Fitting a nanobody to a DUF1311 domain-containing protein

A tyrosine stands on one helix of the target, a DUF1311 domain-containing protein from Pseudomonadota, forming a small hydrophobic patch with its leucine neighbour in a site rich in charged side chains. The binder is a 124-residue nanobody. All structures and binding outcomes here are computed rather than measured.

Target sequence: MKRFIPVLFCLLAVPAQALDCRQASSTPDIEQCARMTQEKTEQQLNTVYRRVLKQVEAVSANPETEEQGALKKNFIEAQRLWVKFREADCRNVYSYWSGGTIRGTMYLGCMQSRAEQRIKELQQFVENQ

Starting binder: QVQLQQSGGGLVQAGGSLRLSCAASGRTSSVYTVGWFRQAPGKEREFVGGIYLSVGLTTYADSVRGRFTISRDDAKATVYLQMNSLKPEDTAVYYCATTELKVTGFRPENMDIWGQGTQVTVSS

Structure prediction before any mutation:
Amino acid sequence: MKRFIPVLFCLLAVPAQALDCRQASSTPDIEQCARMTQEKTEQQLNTVYRRVLKQVEAVSANPETEEQGALKKNFIEAQRLWVKFREADCRNVYSYWSGGTIRGTMYLGCMQSRAEQRIKELQQFVENQ
Amino acid sequence: QVQLQQSGGGLVQAGGSLRLSCAASGRTSSVYTVGWFRQAPGKEREFVGGIYLSVGLTTYADSVRGRFTISRDDAKATVYLQMNSLKPEDTAVYYCATTELKVTGFRPENMDIWGQGTQVTVSS
Repeated sequence: MKRFIPVLFCLLAVPAQALDCRQASSTPDIEQCARMTQEKTEQQLNTVYRRVLKQVEAVSANPETEEQGALKKNFIEAQRLWVKFREADCRNVYSYWSGGTIRGTMYLGCMQSRAEQRIKELQQFVENQ
Repeated sequence: QVQLQQSGGGLVQAGGSLRLSCAASGRTSSVYTVGWFRQAPGKEREFVGGIYLSVGLTTYADSVRGRFTISRDDAKATVYLQMNSLKPEDTAVYYCATTELKVTGFRPENMDIWGQGTQVTVSS
């Protein structure tokens, strides 16, 4: 008598693989990579903005003119207006790609490209001193 | 200044559903992203999902994709987290967060405005 050993078919739980953005090919993975890249650039922007703001704060703390006394407030307002502009501008990109599966990737690319340009503008602001 | 008030949460059986709410008040015109985060006891705070409010684009952590859905009601300045097919590992304090710091995205170090947190407990 051959004993039939039931083979328990264990469904191997495949661990969630880490996203490799060098090889991302599906629309959701490409969009997640665009988000990660945009967030890295945004962190660089925040670092540069805070560094320049610290220099601006020093000027407004010991002003030689009334305009220097107002500089901190106006500098913060300029950045808030820039963020509002970028959102409006990149919303147009999102709308242009409406009906397509890549609209999120295009929006995030716009947001990231604008952040890269702003980093350079902020760095130049202090370099002209 | 923006403030975030959370509601919802509680105890639910595995496989159940809950909806969390995050209502913004104050200068809400400066709110461009809302993120949902959770923190289980003894663990670091982790990203759950988020929304880019200008376009309605949503994104989710892999652990909740297909089970959790973010929506909004612009008239109420409120973002919702609908949590379906809940698992015991979803047990945590859930937070919504945003920033007025001229940045977008969902990195927790960039979030300067947090809701008060709500406990979600999923029993097996």

Numbering runs sequentially along each chain, without an antibody scheme. Every substitution is made in the binder, and each mutant is built on and compared with the working design, the best so far.

Problem. In CDR1, V31 has no steady contact and Y32 lies against target V83 and E87. S54 in CDR2 hydrogen-bonds to target E87, while K102 in CDR3 meets target Q79, R80 and V83. Does V31→I + Y32→F + S54→G + K102→P do anything to binding?

Solution. Yes, it strengthens predicted binding, and this becomes the working design. F32 adds target K84, G54 gives up the hydrogen bond, and P102 rests against target Y49, Q79 and R80. Removing a positive charge beside R80 may help, but no substitution can be credited alone.

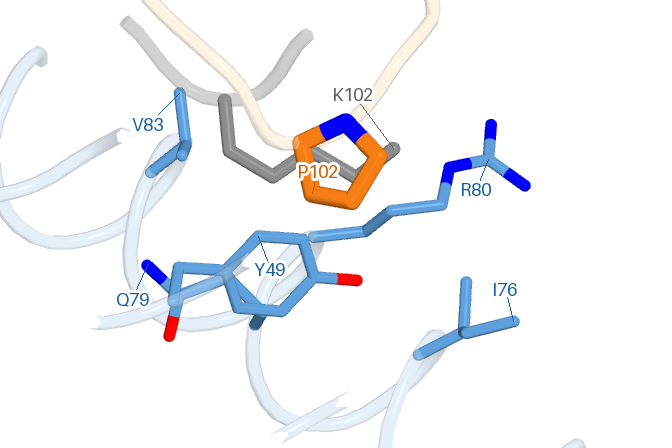
K102→P near target Y49, Q79 and R80, with the old side chain gray, the new one orange and target residues blue. Each close-up shows one of several predicted models, with close polar atoms joined by dashes; the text follows the consensus of the predictions, so the two can differ.

Problem. E109 in CDR3 just grazes target R50. Would the E109→K mutant outcompete the working design?

Solution. Plausibly not; the predictions look evenly matched, so E109 stays. The lysine only brushes target Q43 and R50, perhaps too lightly for the charge reversal to matter.

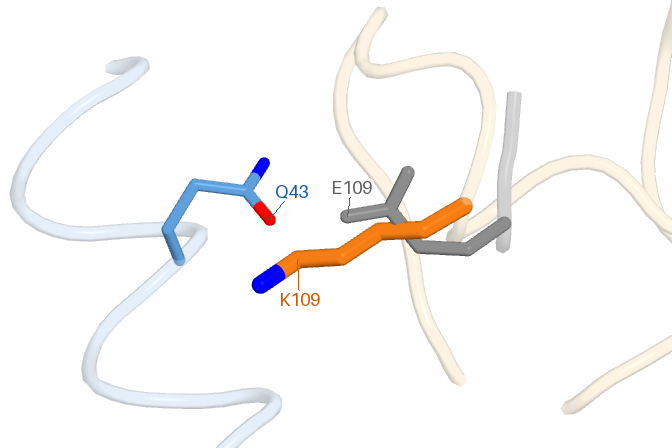
E109→K beside target Q43.

Problem. In CDR2, V55 contacts target R91, Y94 and Y107, while T59 leans on target R35 and T58 skims it. Binder P102 meets target Y49, Q79 and R80. Does V55→E + T58→L + T59→S + P102→S alter the binder's hold?

Solution. Yes, the predicted hold is greatly reduced, and the mutant is dropped. It cannot be placed reliably, so its contacts are unknown. Putting a charge against the target's tyrosines is one possible cost.

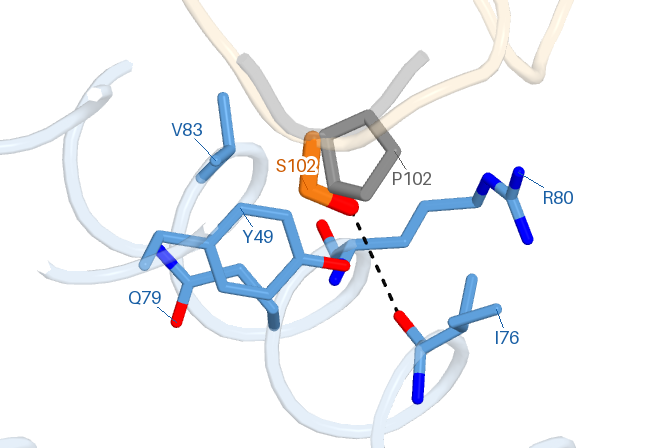
P102→S near target Y49, Q79 and R80.

Problem. Binder F32 touches target V83, K84 and E87, and binder P102 touches target Y49, Q79 and R80. Further along CDR3, T104 hydrogen-bonds to target E42 and N46, and G105 grazes target E39 and E42. True or false: F32→H + P102→L + T104→P + G105→R would outperform the working design.

Solution. False, it is predicted to underperform badly and is set aside. No dependable binding geometry emerges. Proline lacks threonine's hydroxyl and backbone NH, so lost hydrogen bonds may contribute.

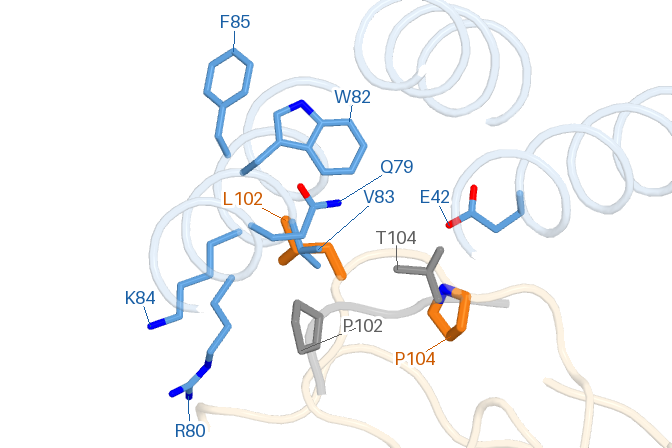
P102→L + T104→P laid onto the earlier design's pose, near target E42, Q79, R80 and V83.

Problem. Binder V55 sits among target R91, Y94 and Y107. What consequence does V55→I have for binding?

Solution. Predicted binding becomes weaker, so valine stays. Isoleucine keeps the same partners, but binder Y52 loses target L108. The extra carbon may nudge CDR2 out of position.

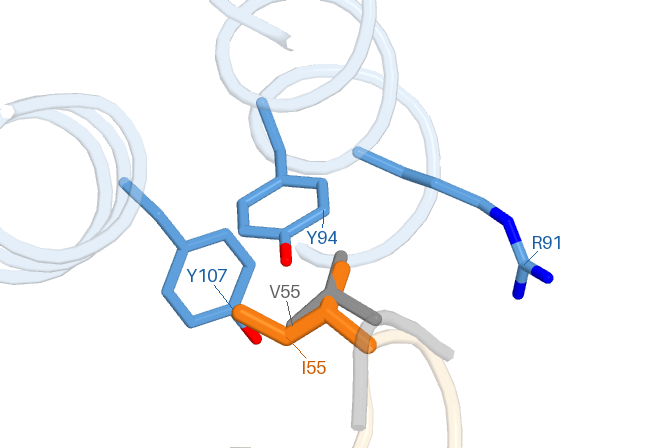
V55→I among target R91, Y94 and Y107.

Problem. In CDR2, Y52 hydrogen-bonds to target Q38 and lies against Y107 and L108, G54 skims target E87 and R91, and T59 meets target R35. R107 in CDR3 touches target Q43. Is Y52→A + G54→L + T59→V + R107→Q a weaker or stronger partner?

Solution. Much weaker, the prediction suggests, and it is not kept. Its placement is uncertain. Losing the aromatic ring is a plausible cause, though this mutant cannot separate the substitutions.

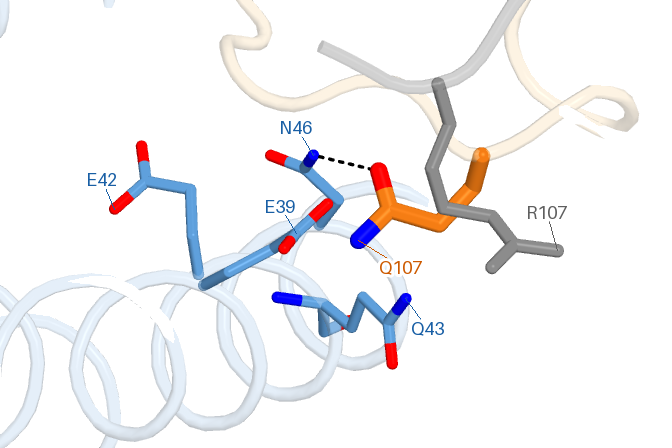
R107→Q near target E39, E42, Q43 and N46.

Problem. E100 in CDR3 makes only glancing contact with target R80. Does E100→F do anything to binding at all?

Solution. Yes, it sharply weakens predicted binding, so E100 remains. Phenylalanine finds no steady partner, and binder T104 no longer nestles against target E42. The contacts hardly explain so large a loss; glutamate may supply charge attraction or support the loop.

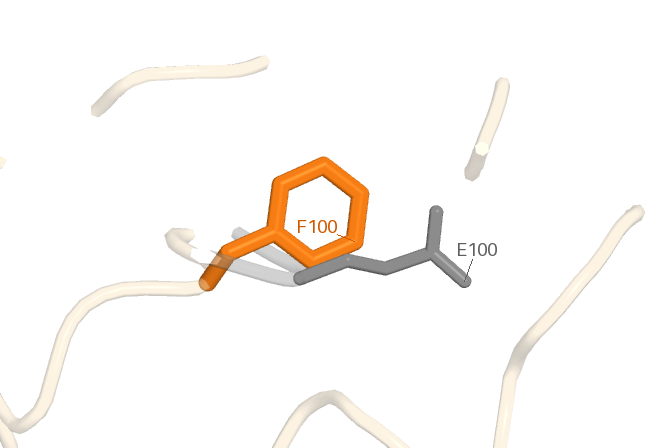
E100→F, with no target residue close enough to draw.

Problem. Binder T59 rests against target R35. Would the T59→V mutant outcompete the working design?

Solution. Yes, it is predicted to, and it becomes the working design. Valine keeps that contact, binder Y52 gains target M111, and the backbone of binder Y60 hydrogen-bonds to target R35. Swapping a hydroxyl for a methyl preserves the shape and probably suits the arginine's hydrocarbon stem.

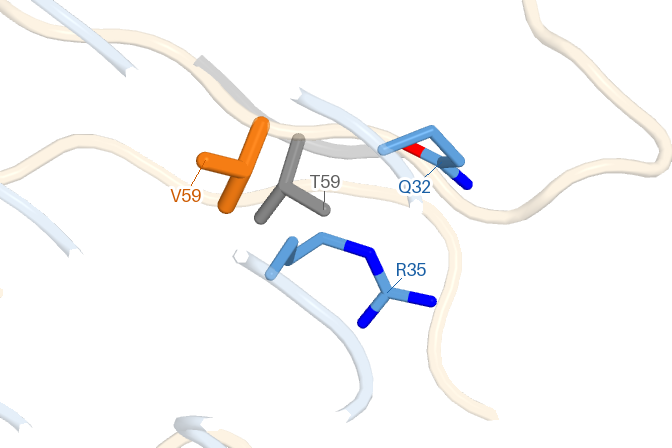
T59→V beside target Q32 and R35.

Problem. In CDR3, P102 now contacts target Y49, I76, Q79 and R80, and V103 contacts target N46 and Y49. Binder T104 hydrogen-bonds to target E42, N46 and R86, and binder E109 has a backbone hydrogen bond with target R50. Does P102→L + V103→A + T104→E + E109→Q tighten or loosen the hold?

Solution. The modelled hold loosens greatly, and the mutant is discarded. L102 retains only target Y49, while A103 and Q109 make faint contact. E104 lands near target E87, where repulsion may add to the cost of lost packing.

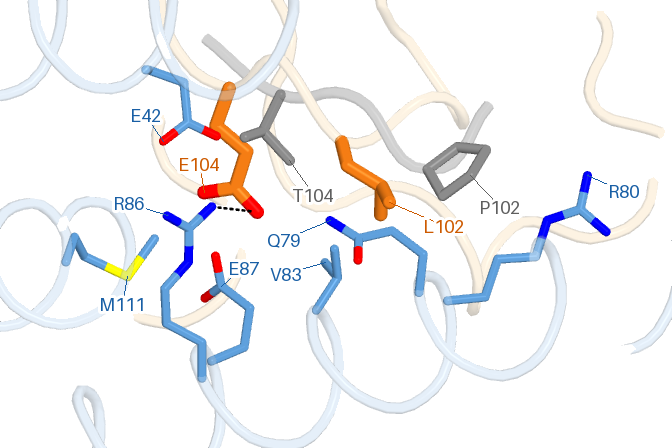
T104→E + P102→L near target E42, R80, R86 and E87.

Problem. Binder V103 lies against target N46 and Y49. True or false: V103→I would outperform the working design.

Solution. False, the two are predicted roughly to tie, so valine stays. Isoleucine keeps both contacts and reaches target R50, suggesting room for another carbon but little reward.

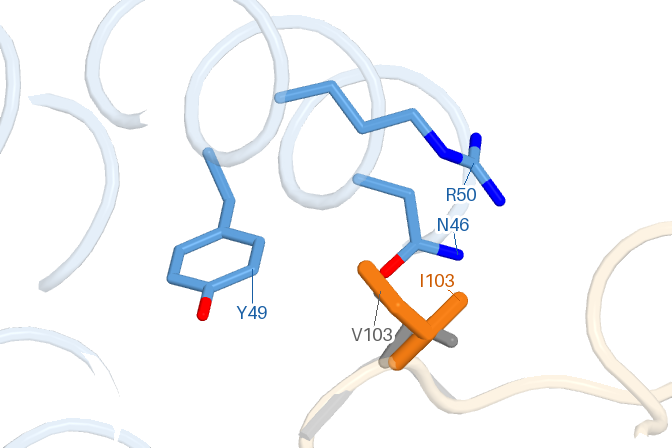
V103→I beside target N46, Y49 and R50.

Problem. D112 in CDR3 has no lasting contact with the target. What consequence does D112→A have for binding?

Solution. Predicted binding becomes stronger, and A112 joins the working design. Alanine has no lasting contact either. Binder L101 gains target V83, while binder Y52, P102 and V103 lose target M111, I76 and N46, respectively. These shifts do not clearly explain the gain; the loop may settle differently.

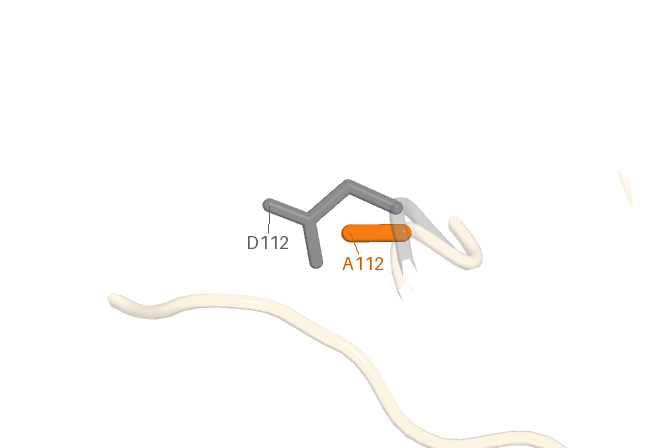
D112→A, with no target residue near enough to show.

Problem. Binder V103 now leans on target R50. Is the V103→H mutant a weaker or stronger partner?

Solution. Far weaker, by prediction, so valine stays again. Histidine meets target N46 instead. Its polar ring may fit poorly where branched aliphatic side chains are accepted.

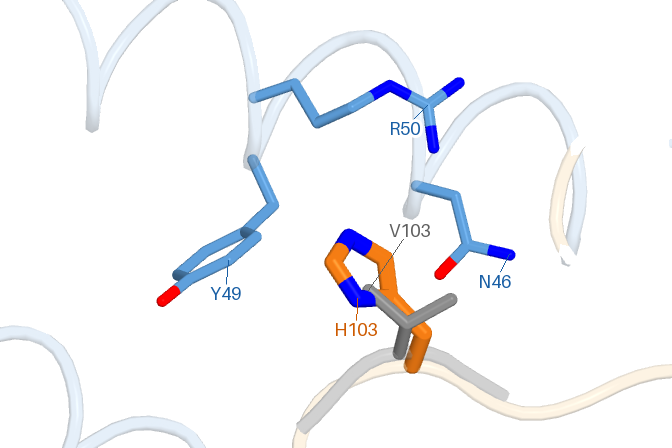
V103→H beside target N46, Y49 and R50.

Problem. Binder Y52 hydrogen-bonds to target Q38 and presses against target Y107 and L108. Does Y52→S do anything to binding?

Solution. Yes, it greatly weakens predicted binding, and tyrosine is retained. Serine scarcely reaches target Y107. Binder L57 loses target Y94 and G104, and binder Y60 loses its bond to target R35. The ring probably both covers the hydrophobic patch and braces its neighbours.

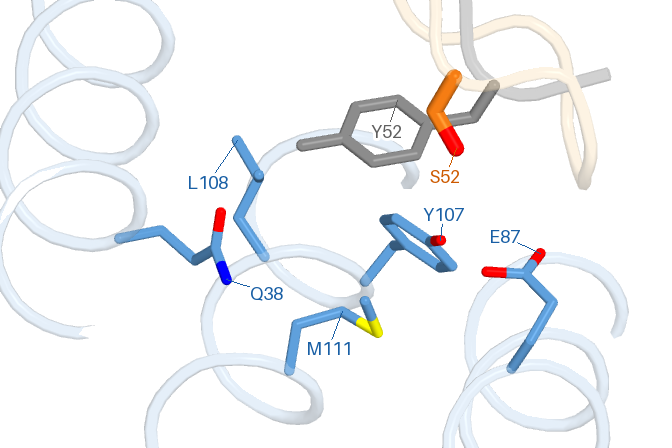
Y52→S near target Q38, Y107 and L108.

Problem. Binder G105 lightly brushes target E42. Would the G105→D mutant outcompete the working design?

Solution. No, it is expected to lose heavily, so glycine stays. Aspartate touches target Q43 and hydrogen-bonds to N46, but binder L57, Y60 and L101 lose contacts with target Y94, R35 and V83, respectively. An acidic side chain near target E42 may shift the whole binder, outweighing the local gains.

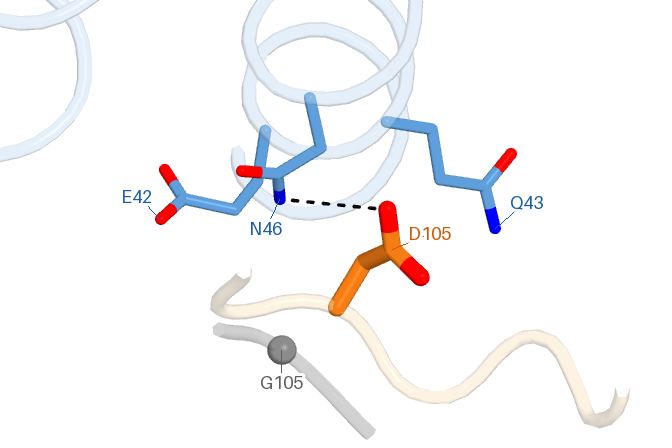
G105→D near target E42, Q43 and N46.

Problem. L57 in CDR2 spans target Y94, G104, Y107 and L108. Does L57→I change how well the binder holds on?

Solution. Yes, the predicted hold is much reduced, and leucine stays. Isoleucine misses target L108, and binder Y60 loses its backbone bond to target R35. Branching closer to the backbone seems to spoil the fit, even at equal size.

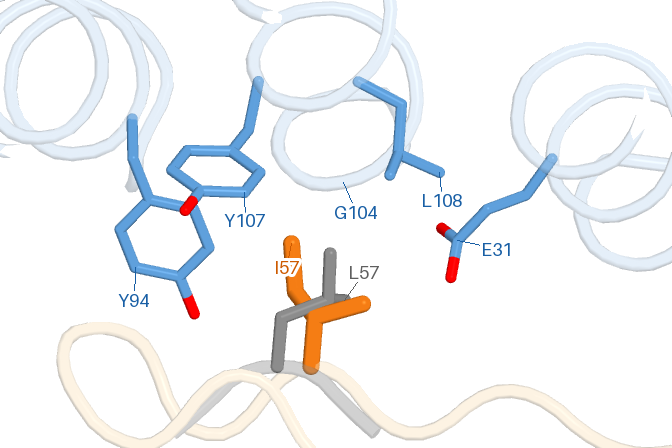
L57→I near target Y94, G104, Y107 and L108.

The best design overall carries V31→I + Y32→F + S54→G + T59→V + K102→P + D112→A and is predicted to bind far better than the starting nanobody.

Final binder: QVQLQQSGGGLVQAGGSLRLSCAASGRTSSIFTVGWFRQAPGKEREFVGGIYLGVGLTVYADSVRGRFTISRDDAKATVYLQMNSLKPEDTAVYYCATTELPVTGFRPENMAIWGQGTQVTVSS

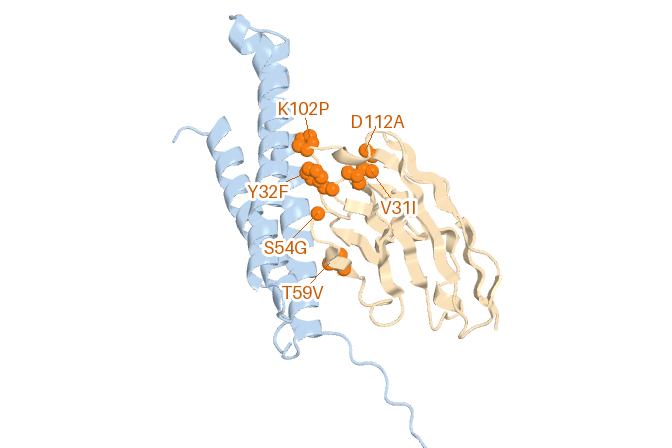
The final complex, with the target pale blue, the binder pale orange and side chains that differ from the start as orange spheres.

What does this target want? Around its Y94, Y107 and L108, the predictions favor a closely fitted CDR2: tyrosine at 52, which also hydrogen-bonds to target Q38, valine at 55 and leucine at 57. Against target R35, they prefer valine to threonine at 59.

In CDR3, they favor valine or isoleucine at 103, glycine at 105, and glutamate at 100 and alanine at 112 despite little direct contact. Binder F32 against target V83, P102 beside target R80 and T104 bonded to target E42 also carry the modelled interface, although these positions change only in combinations.

The predictions argue against serine at binder position 52, isoleucine at 55 or 57, phenylalanine at 100, histidine at 103 and aspartate at 105. More tentatively, they discourage placing like charges beside target R80 or E87.